# Nanobody replacements against toluene monooxygenase

The target is a toluene monooxygenase from Nostocales, possibly a single domain of it. Its site combines a largely hydrophobic strand surface with helical histidines and a positively charged loop.

Target sequence: MATIPLMAGFRGDFALILAFVENTDTMDVVAQKVAHHVIGKRLPSKKASMKVKHNERVLESHVTVAQANIQPQDYIEVFYDE

Starting nanobody: EVQLVESGGGVVQPGGSLRLSCAASGFTLSDYWTSWVRQAPGKGPEWVSSIRGSDGLILYADSVKGRFTISRDNSKNTLYLQMNSLRPEDTALYYCAKEDEDGAIPLNYSSQGTLVTVSS

In silico complex, binder last:
């Protein structure tokens, strides 16, 4: 288990954040960590699932940081799948 | 109120050293992740280094590993960045940031920062 610093943004939000995730975190968990900083504060919640994009690819929700080969300081974008 | 005040920046020649300080108030460094971030003119923010408050785990960006050292003095509630072997590409506004309640550190709306200029 290793802590990975990621650069992250939520689509539609102006803020870029540094998020600390574990290499065992799934994309669902990663998305929730990023969204918790943004949703209900700067953007409204929606009744849609969230997705994570890394290197122009949208990752499935069960994929882990380790499985996706996400590296420290990599950028990810979180967005509602609508 | 949470405040972070940076100091120690200046003009230095390549190969030189500087030590930056980040005096924290309104929170305890040992309770949070804190980080150094830099922003060069016309560029976006770049993560430099972080220290986890609870156990002191330290992370560095590859670009600074071996040259920069993050540290803290909990009795002074102050975060430090020792910068050695400075290069012109290290020229930037340096600022410190604290994680919010979610364990995330905002990168693009932080304190005033301290300017480091590395020039020949």
């Amino acid at each position: 288990m290793a802590t990975i610093p990621l650069m992250a943004g939520f689509r539609g939000d102006f803020a870029l954040i540094l998020a600390f995730v574990e290499n065992t975190d799934t994309m669902d968990v990663v998305a929730q960590k990023v969204a918790h900083h943004v949703i209900g504060k700067r953007l409204p919640s929606k009744k849609a699932s969230m997705k994570v994009k890394h290197n122009e690819r949208v990752l499935e929700s069960h994929v882990t940081v380790a499985q996706a080969n996400i590296q420290p300081q990599d950028y990810i974008e979180v967005f509602y799948d609508e | 109120e949470v405040q972070l005040v940076e100091s120690g920046g200046g003009v230095v020649q390549p190969g030189g050293s500087l030590r930056l300080s980040c005096a924290a108030s309104g929170f305890t460094l040992s309770d949070y992740w804190t980080s150094w971030v830099r922003q060069a003119p016309g560029k976006g923010p770049e993560w430099v280094s972080s220290i986890r408050g609870s156990d002191g785990l330290i992370l560095y960006a590859d670009s600074v590993k071996g040259r920069f050292t993050i540290s803290r003095d909990n009795s002074k509630n102050t975060l430090y960045l020792q910068m050695n072997s400075l290069r012109p590409e290290d020229t930037a506004l340096y600022y410190c940031a604290k994680e919010d309640e979610d364990g995330a550190i905002p990168l693009n709306y932080s304190s005033q920062g301290t300017l480091v200029t590395v020039s020949s």

Every structure and binding outcome here comes from computation, not experiment. Numbering is sequential along each chain and follows no antibody scheme.

Initially, binder Trp33, Ser50, Leu59 and Ile105 surround target Phe20, while binder Glu101 and Asp102 form salt bridges with target Lys41. Each mutant carries replacements in the working design, the best nanobody so far.

## Mutant 1

With a budget only for improvements, does leucine in place of Asp100 with valine in place of Asp102 qualify?

Prediction: It doesn't; computed binding falls sharply. The aspartates hydrogen-bond to target His37 and His36, and binder Asp102 also pairs with target Lys41. Hydrocarbon side chains can do neither, which probably matters, though the mutant cannot be placed reliably on the target.

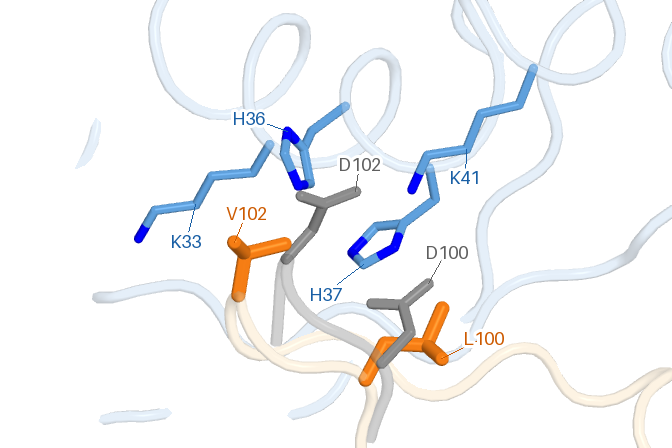
Leucine and valine in place of Asp100 and Asp102 near target His36, His37 and Lys41, with old side chains gray, new ones orange and target residues blue. The close-ups each come from a single predicted structure, whose polar contacts are dashed; the text counts only contacts that most of the models share.

## Mutant 2

What is expected of phenylalanine in place of Asp31, methionine in place of Ala104 and leucine in place of Pro106?

Prediction: Binding likely improves, and all three enter the working design. Alanine touches only target Ile17, whereas the longer methionine also reaches target Ala19, Lys33 and His37. That packing may outweigh two lost polar contacts, but its contribution is not isolated. Binder Phe31 makes no lasting contact, and Leu106 only grazes the target.

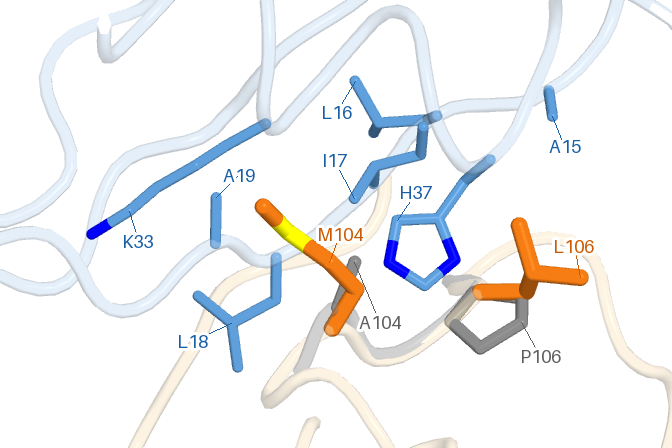
Methionine and leucine in place of Ala104 and Pro106, near target Leu16, Ile17 and His37.

## Mutant 3

Would you keep isoleucine in place of Trp33 with tryptophan in place of Gly103?

Prediction: Drop them; modelled binding suffers badly. Binder Trp33 spans target Thr3 and Phe20, while isoleucine reaches only Phe20. The new tryptophan also rests against that ring, but apparently cannot compensate.

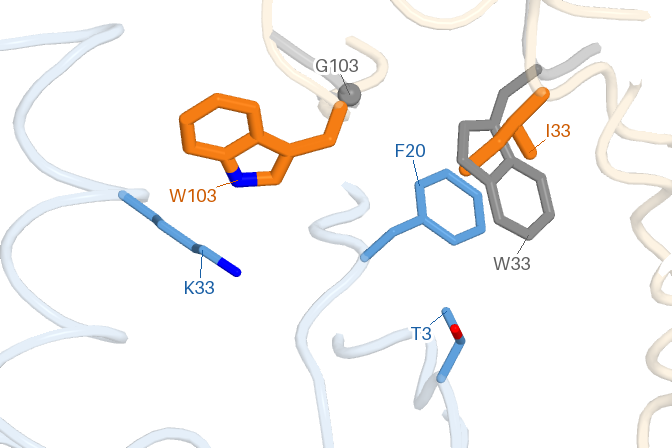
Isoleucine and tryptophan in place of Trp33 and Gly103, near target Thr3 and Phe20.

## Mutant 4

Does glycine in place of Ser30 with serine in place of Thr34 merit the budget?

Prediction: It does; computed binding rises, and both carry forward. Neither position holds a target contact before or after, so the effect is presumably indirect. Elsewhere, binder Asp102 gains a backbone hydrogen bond to target Arg42 and binder Ile105 meets target Ala15, while binder Pro45 leaves target Leu16.

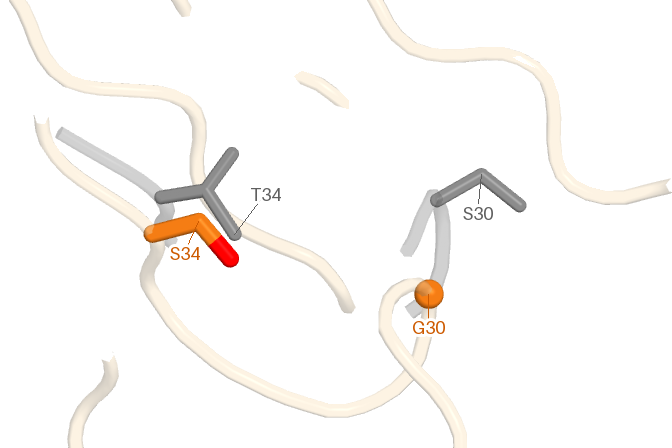
Glycine and serine in place of Ser30 and Thr34, with no target residue close enough to draw.

## Mutant 5

How should phenylalanine in place of Leu29 with threonine in place of Ile58 compare with the working design?

Prediction: Binding is likely impaired. Neither position engages the target in either form, so direct contacts offer no explanation. The binder loop at 102–104 trades hydrogen bonds with target Arg42, His37 and Leu18 for others, suggesting an indirect rearrangement.

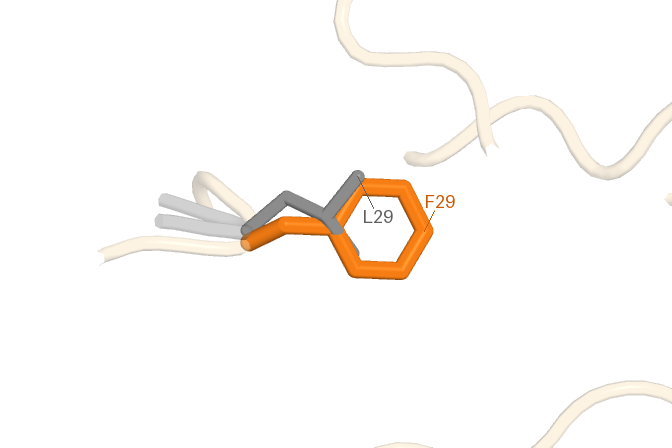
Phenylalanine in place of Leu29, with no target residue close enough to draw.

## Mutant 6

Would you keep isoleucine in place of both Trp33 and Leu59, with glutamine in place of Gly103?

Prediction: Drop them; expected binding is far weaker. Both isoleucines retain target Phe20 but lose target Thr3, and position 59 also loses target Pro5. Glutamine adds packing against target Phe20, yet narrower coverage of the neighboring strand may cost more.

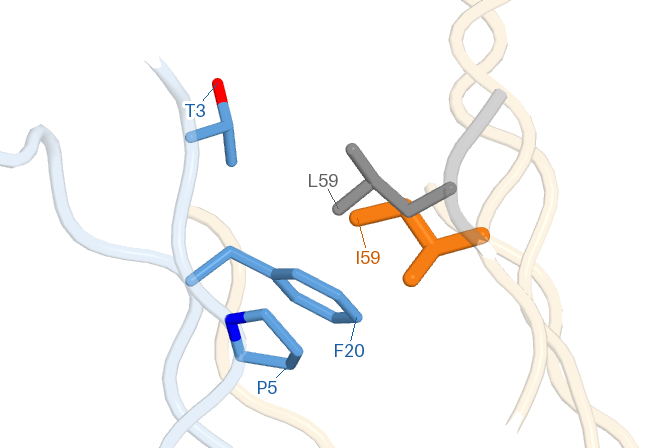
Isoleucine in place of Leu59, near target Thr3, Pro5 and Phe20.

## Mutant 7

Does glutamate in place of Ser50 with serine in place of Glu99 qualify as an improvement?

Prediction: It doesn't; computed binding drops steeply, and no dependable bound arrangement emerges. Binder Ser50 sits against target Phe20, whereas binder Glu99 only brushes target His37. Forcing a larger, charged group against an aromatic ring is a plausible cause.

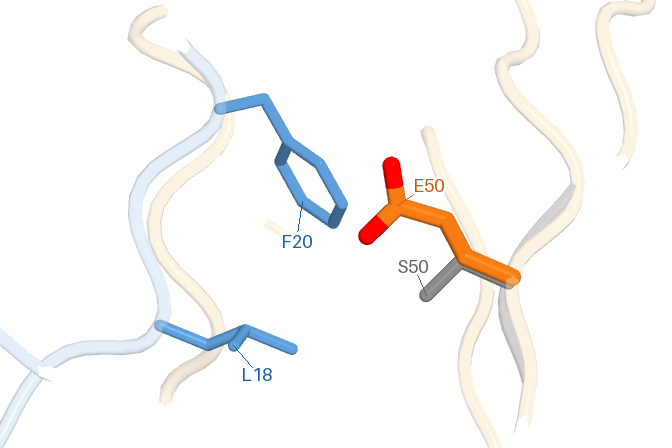
Glutamate in place of Ser50, overlaid on the earlier pose near target Leu18 and Phe20.

## Mutant 8

What outcome do you expect from methionine in place of Ile105 and tryptophan in place of Leu107?

Prediction: Binding is likely much impaired. Binder Ile105 rests on target Ala15, and binder Leu107 skims target residues 14–16. Longer or bulkier groups may fit poorly here, but the mutant's placement is too uncertain to tell.

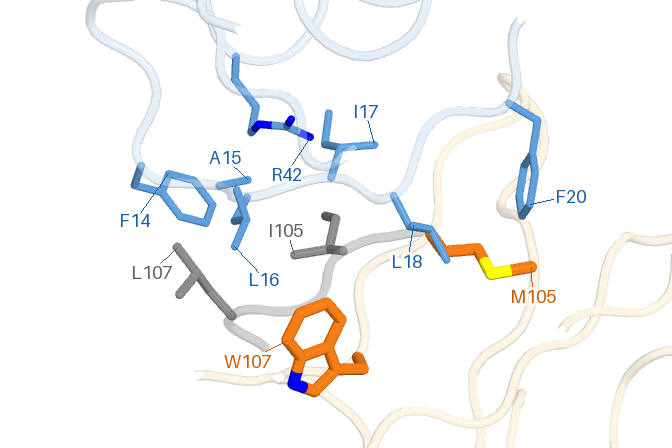
Methionine and tryptophan in place of Ile105 and Leu107, overlaid on the earlier pose near target Phe14, Ala15 and Leu16.

## Mutant 9

Would you keep or drop phenylalanine in place of Leu57 with leucine in place of Ile105?

Prediction: Drop them; modelled binding suffers. Position 57 still only grazes target Thr3. At 105, packing against target Ala15 fades to glancing contact, and binder Asp102 loses its bond to target Arg42. Isoleucine's branching may suit this spot better.

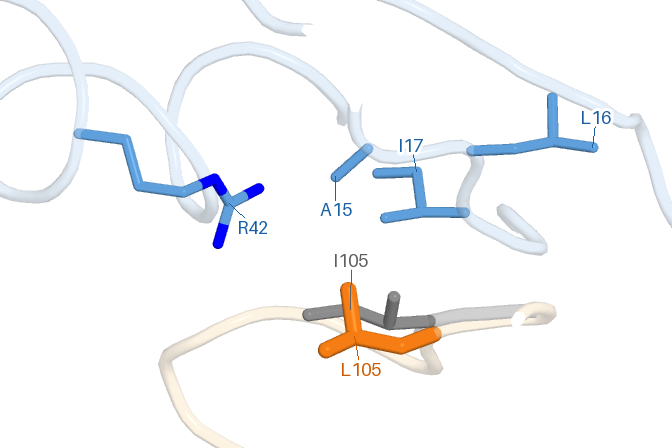
Leucine in place of Ile105, near target Ala15, Ile17 and Arg42.

## Mutant 10

Is lysine in place of Asp102, with asparagine in place of Leu106 and isoleucine in place of Leu107, worth the budget?

Prediction: It isn't; computed binding falls greatly. In the working design, Leu106 now packs against target Met7, Leu16 and Leu18 and pairs backbones with Leu16. Polar asparagine loses these contacts, and binder Ile107 recovers only some. The new lysine also lies near target Lys41, where repulsion probably adds a penalty.

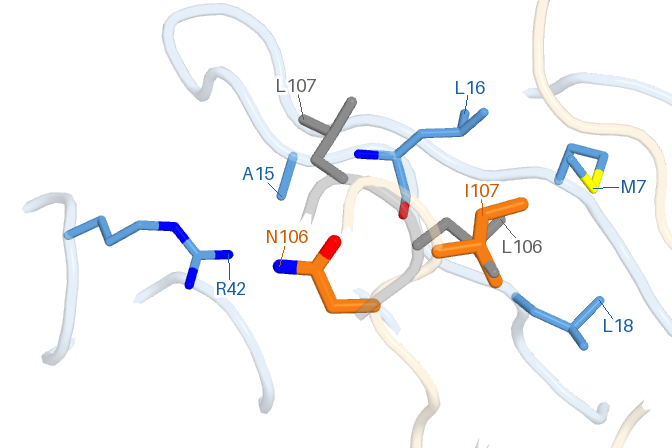
Asparagine and isoleucine in place of Leu106 and Leu107 near target Met7, Leu16 and Leu18, with the old binder overlaid on the new pose.

## Mutant 11

What is expected of leucine in place of Gly103 with aspartate in place of Met104?

Prediction: Binding is likely impaired. By now, binder Met104 pairs backbones with target Leu18 and packs against target Leu18 and Phe20. Aspartate engages target His37 instead, while leucine loses glycine's backbone bond to that histidine. Giving up the hydrophobic strand seems a poor trade.

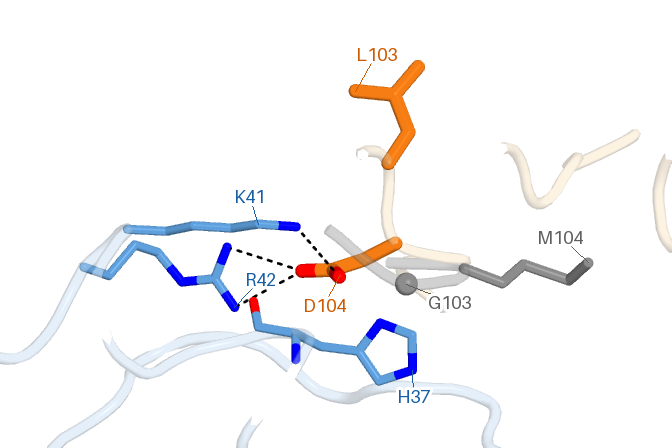
Leucine and aspartate in place of Gly103 and Met104 near target His37, with the old binder overlaid on the new pose.

## Mutant 12

Would you keep aspartate in place of Gly53 with glutamate in place of Leu107?

Prediction: Keep them; modelled binding improves, and both join the working design. Where leucine makes only glancing contact, glutamate packs against target Leu16 and hydrogen-bonds to its backbone. Binder Glu99 also gains packing against target His37. Position 53 has no stable contact either way, though it could contribute indirectly.

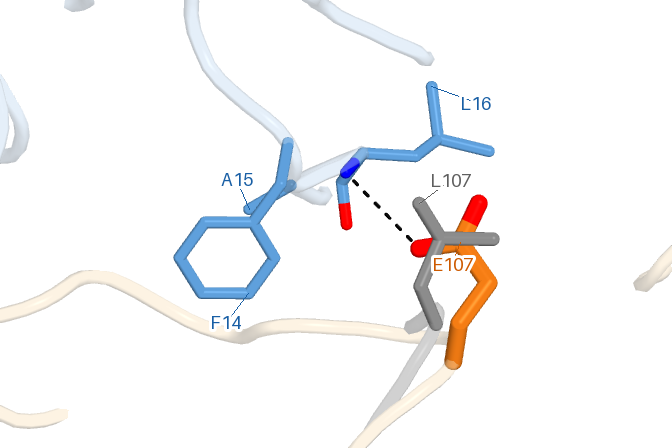
Glutamate in place of Leu107, near target Phe14, Ala15 and Leu16.

## Mutant 13

Does tyrosine in place of Trp33 with asparagine in place of Ser35 qualify for the budget?

Prediction: It doesn't; computed binding is far lower. Tyrosine keeps target Phe20 but misses Thr3, suggesting that one ring is too small. Position 35 stays marginal, while the binder's 99–102 stretch loses contacts with target His37 and Arg42.

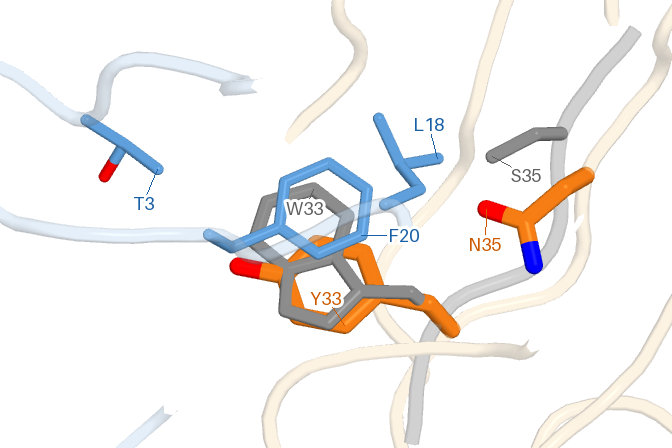
Tyrosine and asparagine in place of Trp33 and Ser35, near target Thr3, Leu18 and Phe20.

## Mutant 14

How should methionine in place of Trp33 with arginine in place of Leu57 fare?

Prediction: Binding is likely severely impaired. Arginine turns a faint contact into a hydrogen bond with target Thr3 and adds a salt bridge to target Glu22. Methionine, however, packs only against target Phe20, and the polar gains apparently cannot replace tryptophan's broad face.

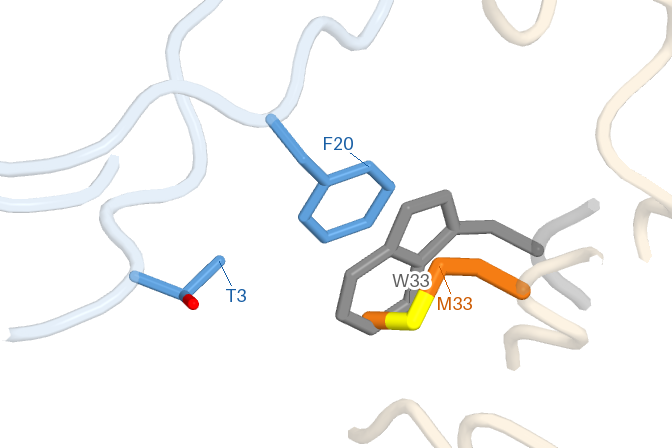
Methionine in place of Trp33, near target Thr3 and Phe20.

## Mutant 15

Would you keep lysine in place of Leu57 with isoleucine in place of Leu106?

Prediction: Either way; expected binding hardly shifts, so the working design stands. Lysine gains a hydrogen bond to target Thr3. Isoleucine preserves leucine's contacts except target Ile17, and binder Glu107 loses its bond to target Leu16. These small changes may cancel.

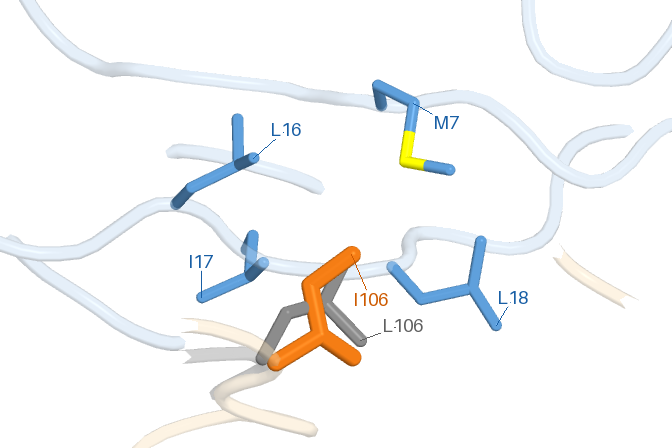
Isoleucine in place of Leu106, near target Met7, Leu16, Ile17 and Leu18.

## Mutant 16

Does threonine in place of both Asp102 and Glu107, with proline in place of Leu106, merit the budget?

Prediction: It doesn't; computed binding goes down. Positions 106 and 107 let go of target Leu16, position 102 loses its bond to target Arg42, and binder Met104 leaves target Leu18 and Phe20. Proline lacks a backbone NH and may disrupt the strand pairing.

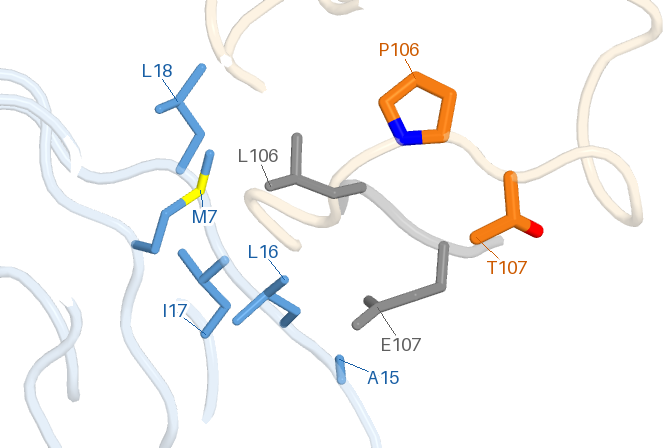
Proline and threonine in place of Leu106 and Glu107, near target Met7, Leu16 and Leu18.

## Mutant 17

What do you expect from methionine in place of Ser50, aspartate in place of Leu57 and threonine in place of Asp102?

Prediction: Binding is likely far weaker. The original residues contact target Phe20, Thr3 (lightly) and Arg42, respectively, but the mutant yields no trustworthy complex to compare. As in mutant 7, enlarging position 50 may crowd target Phe20.

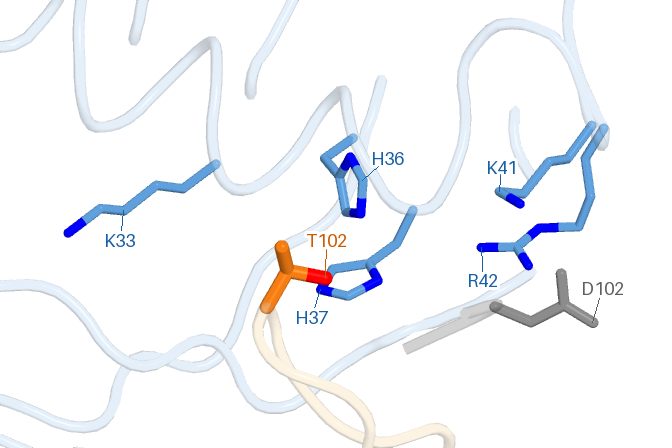
Threonine in place of Asp102, overlaid on the earlier pose near target His37, Lys41 and Arg42.

## Mutant 18

Would you keep phenylalanine in place of Trp33 with asparagine in place of Asp100?

Prediction: Drop them; modelled binding suffers greatly. Phenylalanine holds target Phe20 but loses Thr3, again pointing to tryptophan's reach. Position 100 only brushes target His37 either way, though removing its charge could matter, and binder Glu99 stops packing there.

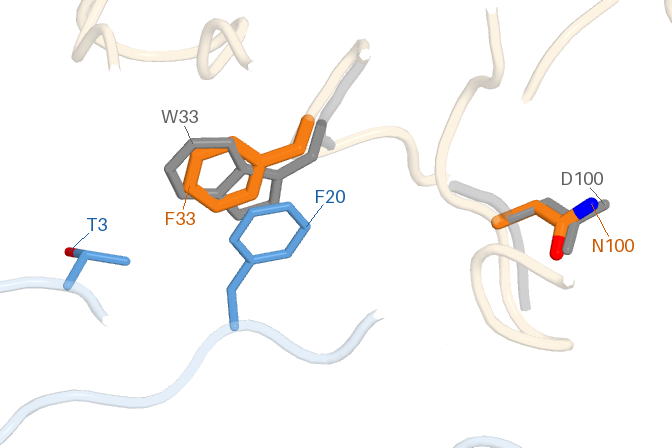
Phenylalanine and asparagine in place of Trp33 and Asp100, shown with target Thr3 and Phe20.

## Mutant 19

Does threonine in place of Leu59 with valine in place of Gly103 qualify as an improvement?

Prediction: It doesn't; computed binding declines sharply. Leucine packs against target Thr3 and Phe20, while the shorter threonine scarcely reaches Phe20. Valine gains packing against target Ile17, Ala19, Lys33 and His37, but backbone bonds from binder positions 101 and 103 to that histidine disappear. The losses seem to dominate.

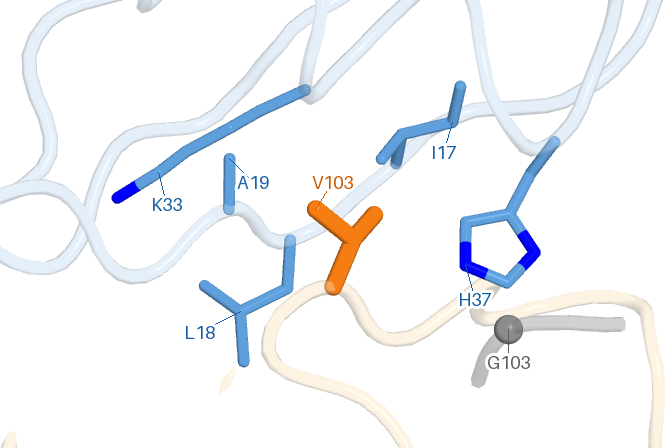
Valine in place of Gly103 near target Ile17, Ala19, Lys33 and His37, with the old binder overlaid on the new pose.

## What the target wants

The best design is mutant 12, which includes the replacements from mutants 2 and 4. It is predicted to bind far better than the start, with a confidently modelled interface.

Final sequence: EVQLVESGGGVVQPGGSLRLSCAASGFTLGFYWSSWVRQAPGKGPEWVSSIRDSDGLILYADSVKGRFTISRDNSKNTLYLQMNSLRPEDTALYYCAKEDEDGMILENYSSQGTLVTVSS

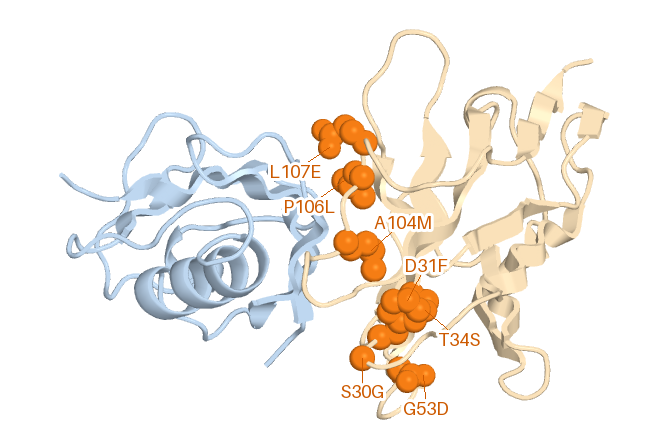
The final complex, with target pale blue, binder pale orange and side chains that differ from the start as orange spheres.

Because replacements come in groups, preferences at single positions are inferences. Around target Phe20, the predictions favor a small serine at binder position 50, with tryptophan at 33 and leucine at 59 extending to target Thr3. Binder Trp47, never varied, covers target Pro5, Leu18 and Gln73.

Along target residues 15–20, they favor a hydrophobic binder loop: methionine at 104, isoleucine at 105 and leucine or isoleucine at 106, with backbone pairing to target Leu18 and Leu16. Glutamate at 107 adds a hydrogen bond, while the binder's acidic 99–102 stretch and Gly103 engage target His37 and Arg42, largely through backbone bonds.

The predictions disfavor shrinking binder Trp33, enlarging Ser50 or Gly103, placing a positive charge near target Lys41, and putting polar side chains at binder positions 104 or 106.